The target, a DUF2577 domain-containing protein, presents an awkward chemical mix: an open strand edge with backbone groups to satisfy, a broad patch of nonpolar side chains to cover, and scattered charges of both signs. The binder is an 84-residue minibinder, mostly helical with one short strand. All structures and binding effects described here come from computation, not experiment.

Target sequence: MLDIIKKASLGAVGSTNPVAFSYGTVTVAAPLQIQVDQRFILSGAALVLPESVMESKLEWDGREIVLRRGLEKGDRVLMVRMQGGQSYVVLDRLVDPV

Starting binder sequence: NNGAKRISRKDYFAVALEAAKGRSKKEMILIVSAMTNMFAYIMNGGDPKFANDPKATRKLMKMLKKYSKGELYKMAEALKKMAQ

Backbone model:
């Protein structure tokens, strides 16, 4: 991890940024609803998630074993509004209150 | 999760790098931290330890504060490249 970060190189100066940076709070875990910047709630296909924040579980002999927890009510997340404004990508859970 | 779409690993890094353009240092630290956690998660076979470790994330963010905005953007570029 640290070695990868230290290998960063010099590059081009910035450009126009068509995507938007936002914060969200999970208000309902199932079905998933996230409130963005205390303004509106997103659900369904408007939410785009990486595997790392999605629940993973195994069914074995009638039992459920949770391998990776999904987003839970109260989780705060870093989000990116995609160009066109129709979809928001969750980048990660936030670890501290902002 | 019902109804939400999944982002591919490739698209995740592309979206994150685009979002980092023109951001404040504080915002870049958050984005680079997210990208680093995702990269570590991928490289470790999807181990949940790398997805949800607040202590490791806090240490990473503290370390990232030592870099300039230009250096943070270069880290984001490198992470996207290495994840391809």
């Amino acid at each position: 991890m640290l070695d990868i970060i230290k290998k960063a190189s010099l590059g081009a100066v910035g450009s126009t940024n068509p995507v938007a940076f936002s914060y969200g709070t999970v208000t309902v875990a199932a079905p998933l609803q996230i409130q963005v910047d205390q303004r509106f709630i997103l659900s369904g296909a408007a939410l785009v998630l990486p595997e790392s924040v999605m629940e993973s579980k195994l069914e074995w002999d009638g039992r459920e074993i949770v391998l990776r927890r999904g987003l839970e009510k109260g989780d705060r997340v870093l989000m990116v509004r995609m160009q066109g404004g129709q979809s928001y990508v969750v980048l990660d859970r936030l670890v501290d209150p902002v | 999760n019902n109804g939400a779409k999944r982002i591919s690993r490739k698209d995740y890094f592309a979206v994150a790098l685009e979002a980092a353009k023109g951001r404040s240092k504080k915002e870049m630290i958050l984005i680079v931290s997210a990208m680093t956690n995702m990269f570590a998660y991928i490289m470790n076979g999807g181990d949940p330890k790398f997805a949800n470790d607040p202590k490791a994330t806090r240490k990473l963010m503290k370390m990232l504060k030592k870099y300039s905005k230009g250096e943070l953007y270069k880290m984001a570029e490198a992470l996207k490249k290495m994840a391809q």

At the start, the binder's strand pairs with target L47 and L49. Its first two helices cover target F21, P50, V80 and L91, and its third reaches target V95 and D96. Mutations always refer to the binder, and each mutant is built on and compared with the working design, the best so far.

The first mutant combines A19->V, R23->S and A34->L. A19 rests on target V80, R23 lies against target F21 and hydrogen-bonds to the target's V19 backbone, and A34 meets target L91 and D92. This mutant should bind much less avidly than the working design. The valine adds contacts with target A20 and F21, but the serine only grazes F21, the leucine trades target L91 for L78, and binder N37 loses its hydrogen bond to target D92. Enlarging two alanines may push the helices out of place.

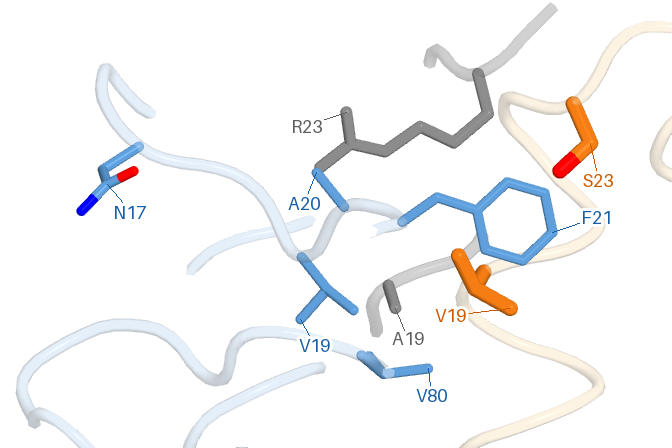
A19->V and R23->S near target V19, F21 and V80, with old side chains gray, new ones orange and target residues blue. Throughout, dashed lines are the polar contacts of just the one model drawn; the text follows the consensus of the predictions, so the two can differ.

R23->K changes the same arginine, alongside E71->P at a fourth-helix position with no lasting target contact. With both in place, the binder is predicted to underperform badly, and no reliable bound arrangement emerges. Lysine keeps the charge but lacks the flat guanidinium group, while proline may disrupt the helix. Either could be responsible.

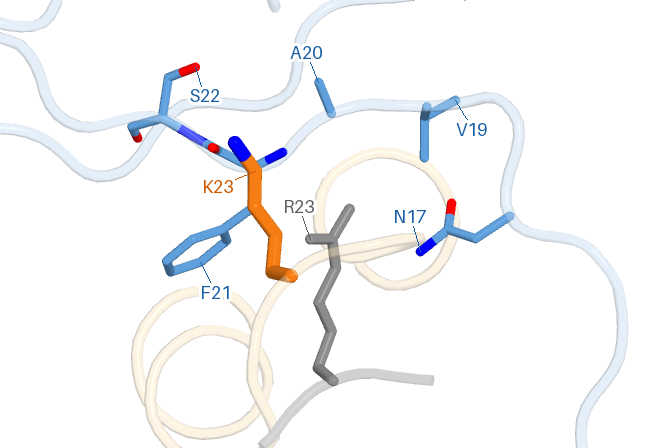
R23->K, overlaid on the working design's pose, near target V19 and F21.

Next come A16->S, L30->E and M75->F. A16 touches target L91, L30 lies on target F21 and Y23, and M75 is away from the interface. The trio may render the binder far less potent. The glutamate hydrogen-bonds to target Y23 but sits against target L78 and L94, probably a costly place for a charge. The serine hardly reaches L91, and binder R58 loses its bonds to target V95 and D96.

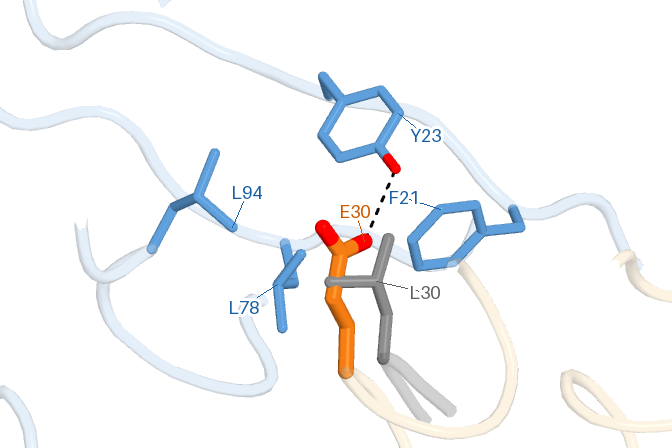
L30->E among target F21, Y23, L78 and L94.

M38->F replaces a methionine resting on target P50, and A51->V an alanine that just brushes target S52 and R93. If both are introduced, binding is expected to improve, and this mutant becomes the working design. The phenylalanine covers target P50 and S52, while the valine contacts target S52 and R68. A rigid ring plausibly suits the proline surface, though the two contributions cannot be separated here.

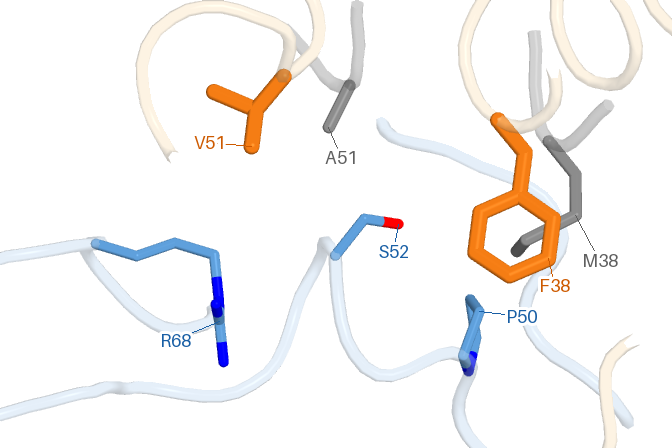
M38->F and A51->V beside target P50, S52 and R68.

R6->A, L30->N and R58->L follow. R6 forms a salt bridge with target E51, L30 contacts target Y23, and R58 binds the target's V95 backbone and D96 side chain. In the model, the combination appears to impair binding severely. Both salt bridges disappear, the new leucine merely rests on V95, and the asparagine touches target L78 instead of Y23. Lost charge pairing and a polar group on a greasy patch are both plausible causes.

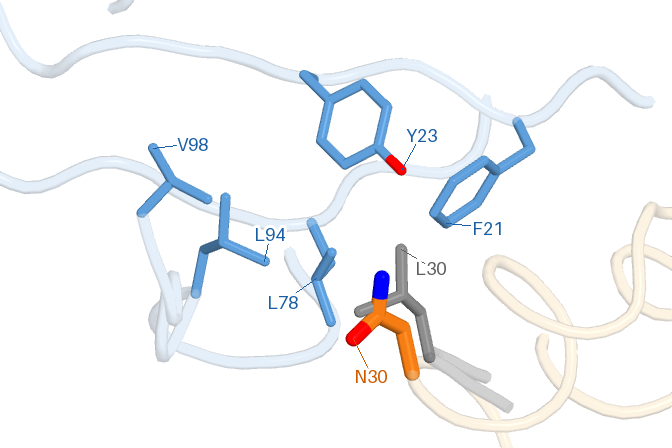
L30->N near target F21, Y23, L78 and L94.

F38->I alters the ring covering target P50 and S52, and R58->G the arginine paired with target D96. This mutant should bind far less avidly than the working design. The isoleucine leaves P50 and only skims target S52 and L91, while the glycine holds no contact. The branched side chain seems unable to reach where the ring does, and glycine may also loosen the third helix.

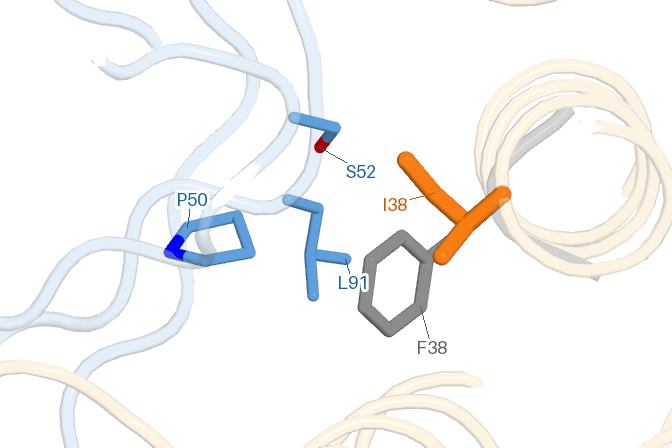
F38->I near target P50, S52 and L91.

The next mutant carries K5->L, R23->K and P48->L. K5 pairs through its backbone with target L47 and L49, R23 engages target V19 and F21, and P48 sits against target L67 and R68. With these in place, the binder is predicted to underperform the working design. Strand pairing survives, as befits a backbone interaction. However, the lysine makes only glancing contact and the leucine at 48 misses target L67, so the cost probably arises at those two sites.

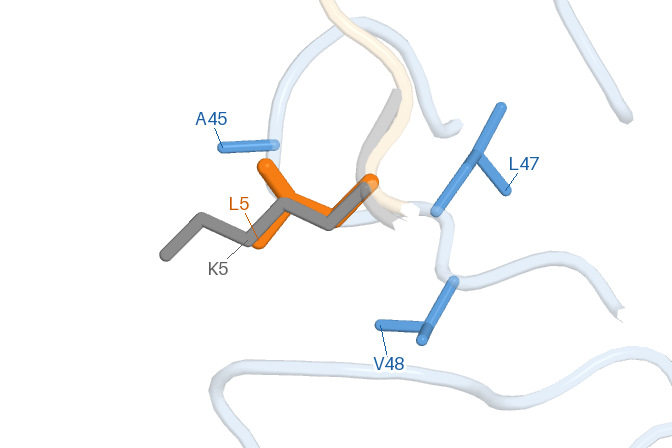
K5->L beside target A45, L47 and V48.

M28->L, V51->A and M61->I come next. M28 has no consistent target contact, V51 touches target S52 and R68, and M61 grazes target V95. Together they may render the binder more potent, and all three are carried forward. The restored alanine still reaches S52 and R68, suggesting that valine's bulk is unnecessary. Neither methionine replacement adds a contact, so the interface does not readily explain the gain; better packing within the binder is one possibility.

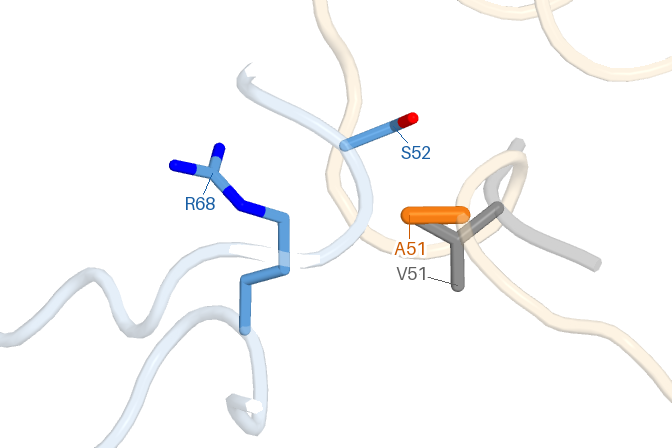
V51->A beside target S52 and R68.

I7->S, Y12->M and S33->K are tested together. I7 nestles among target V48, L49, P50 and V89. Y12 lies on target P50 and L91 and hydrogen-bonds to the L91 backbone, while S33 scarcely meets target D92. If these are introduced, predicted binding weakens sharply, leaving no dependable pose. Serine gives up nonpolar bulk and methionine cannot reproduce tyrosine's hydrogen bond, which likely undermines two neighboring anchors at once.

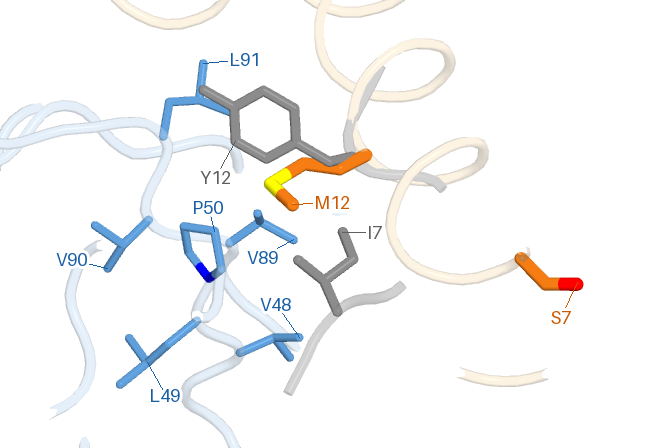
Y12->M and I7->S, overlaid on the working design's pose, near target V48, P50, V89 and L91.

Another mutant combines V15->Y, L30->D and A34->R. V15 fits against target V80, M82 and V89, L30 against target F21, Y23 and L94, and A34 against target L91 and D92. The set appears to impair modelled binding drastically, and the binder's placement becomes uncertain. Tyrosine and arginine may be too large for their spaces, and aspartate is a poor match for a nonpolar patch.

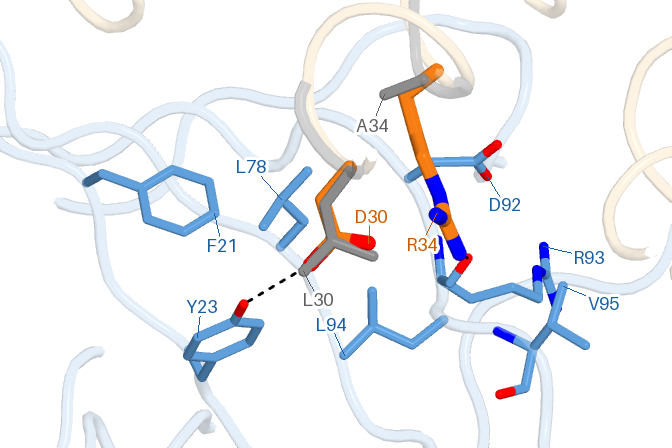
A34->R and L30->D near target F21, Y23, D92 and L94.

A19->T, L30->K and N37->Q change the alanine on target V80, the leucine on target F21, Y23 and L94, and the asparagine bonded to target D92. This mutant should bind much less avidly, and it finds no convincing pose. Glutamate, asparagine, aspartate and now lysine at position 30 all accompany large predicted losses. That suggests a preference for a hydrophobic side chain, although none is tested alone.

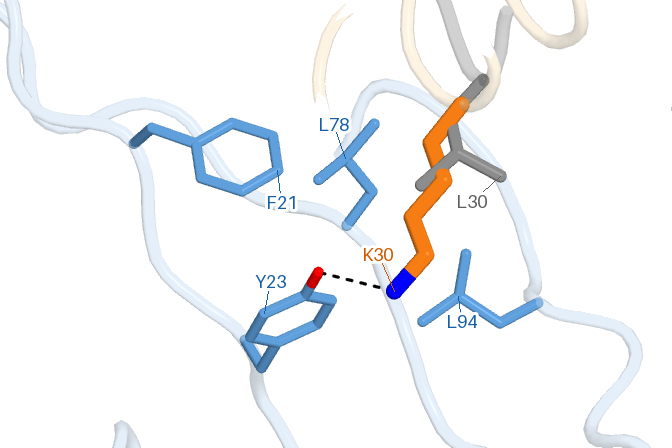
L30->K near target F21, Y23, L78 and L94.

G3->L, K62->R and Y67->K involve a glycine that brushes target G44 and A45 and two residues with no persistent target contact. With them in place, the binder is predicted to outperform the working design, and this mutant takes over that role. The leucine touches as lightly as the glycine did, and the other two positions stay off the target. The contacts offer no explanation for the gain.

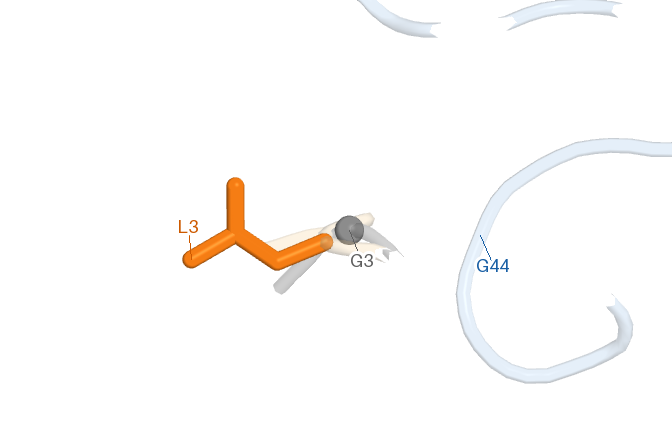
G3->L beside target G44.

N2->D, I7->L and R58->E follow. N2 grazes target G44, I7 contacts target V48, L49, P50 and V89, and R58 pairs with target D96. These mutations may render the binder far less potent. The aspartate only brushes target M54. The leucine retains its backbone bond to L49 but packs against V48 alone, suggesting that shape matters as well as hydrophobicity. The glutamate puts a negative charge beside D96, probably replacing attraction with repulsion.

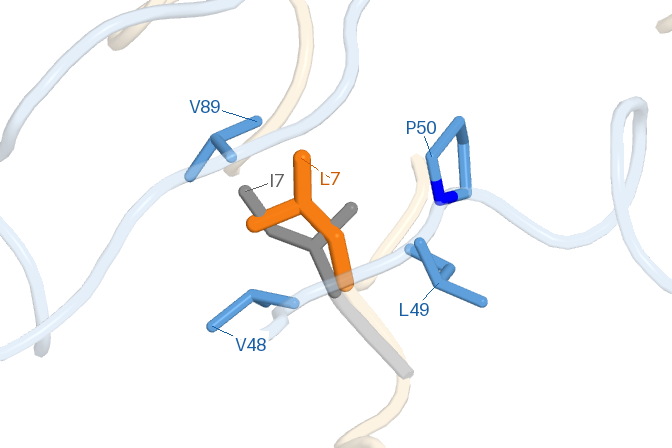
I7->L among target V48, L49, P50 and V89.

E27->R changes a residue lying on target F21, and P48->V the proline against target L67 and R68. If both are introduced, binding is expected to weaken greatly. Each new side chain keeps its predecessor's partners, so direct contacts say little. Binder R23, L30 and A51, however, lose touch with target F21, L94 and R68, respectively. Reversing a charge near R23 or freeing the loop from proline's constraint may unsettle these neighbors.

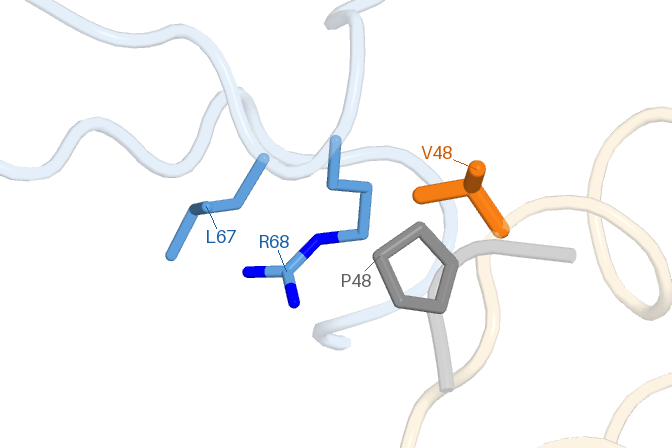
P48->V beside target L67 and R68.

K5->M, F38->L and I61->L alter the strand residue beside target A45 and V48, the ring on target P50 and S52, and a light contact with target V95. The combination appears to impair predicted binding. Positions 5 and 61 keep their contacts, but the leucine at 38 reaches only P50, and binder Y41 loses its hydrogen bond to target E51. This fits a preference for the broader aromatic ring without proving it.

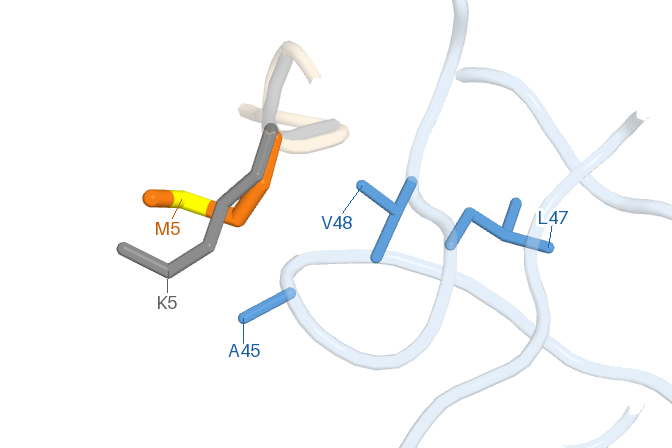
K5->M beside target A45, L47 and V48.

K5->E, E27->R and A51->K change the lysine beside target A45 and V48, the glutamate on target F21, and an alanine that meets target S52 and R68 and bonds through its backbone to target R93. This mutant should bind far less avidly, and no trustworthy pose is found. Lysine at 51 would bring bulk and positive charge near two target arginines, but either charge reversal could also contribute.

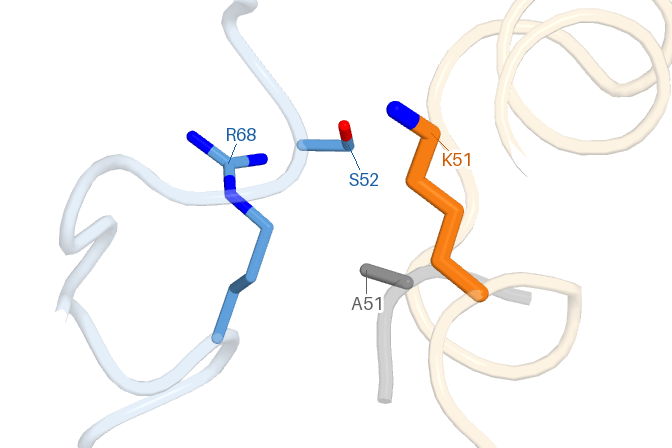
A51->K, overlaid on the working design's pose, near target S52 and R68.

The best design overall therefore carries G3->L, M28->L, M38->F, M61->I, K62->R and Y67->K, with position 51 back at alanine. It is predicted to bind far better than the starting binder, through a confidently modelled interface.

Final binder sequence: NNLAKRISRKDYFAVALEAAKGRSKKELILIVSAMTNFFAYIMNGGDPKFANDPKATRKLIRMLKKKSKGELYKMAEALKKMAQ

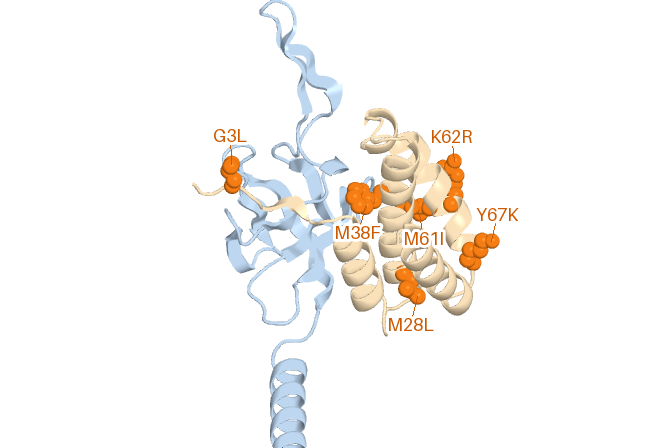
The final complex, with the target pale blue, the binder pale orange and side chains that differ from the start as orange spheres.

Since every mutant carries several mutations, preferences at single positions remain inferences. The predictions favor a binder that pairs its strand with target L47 and L49 and covers the nonpolar surface with closely fitted side chains: isoleucine at 7, tyrosine at 12, valine at 15, leucine at 30 and phenylalanine at 38. They favor small residues at binder positions 16, 19, 34 and 51, and proline at 48. Around this core, they favor keeping binder R23 and E27 against target F21, binder R6 paired with target E51, N37 with target D92, Y41 with target E51 and R68, and R58 with target V95 and D96.

The changes to avoid are polar or charged residues at binder position 30, added bulk where the helices lie close to the target, and loss or reversal of the charge at 58. Even conservative swaps at 7, 23 and 38 accompany predicted losses, whereas positions at or beyond the rim of the interface leave room for predicted gains.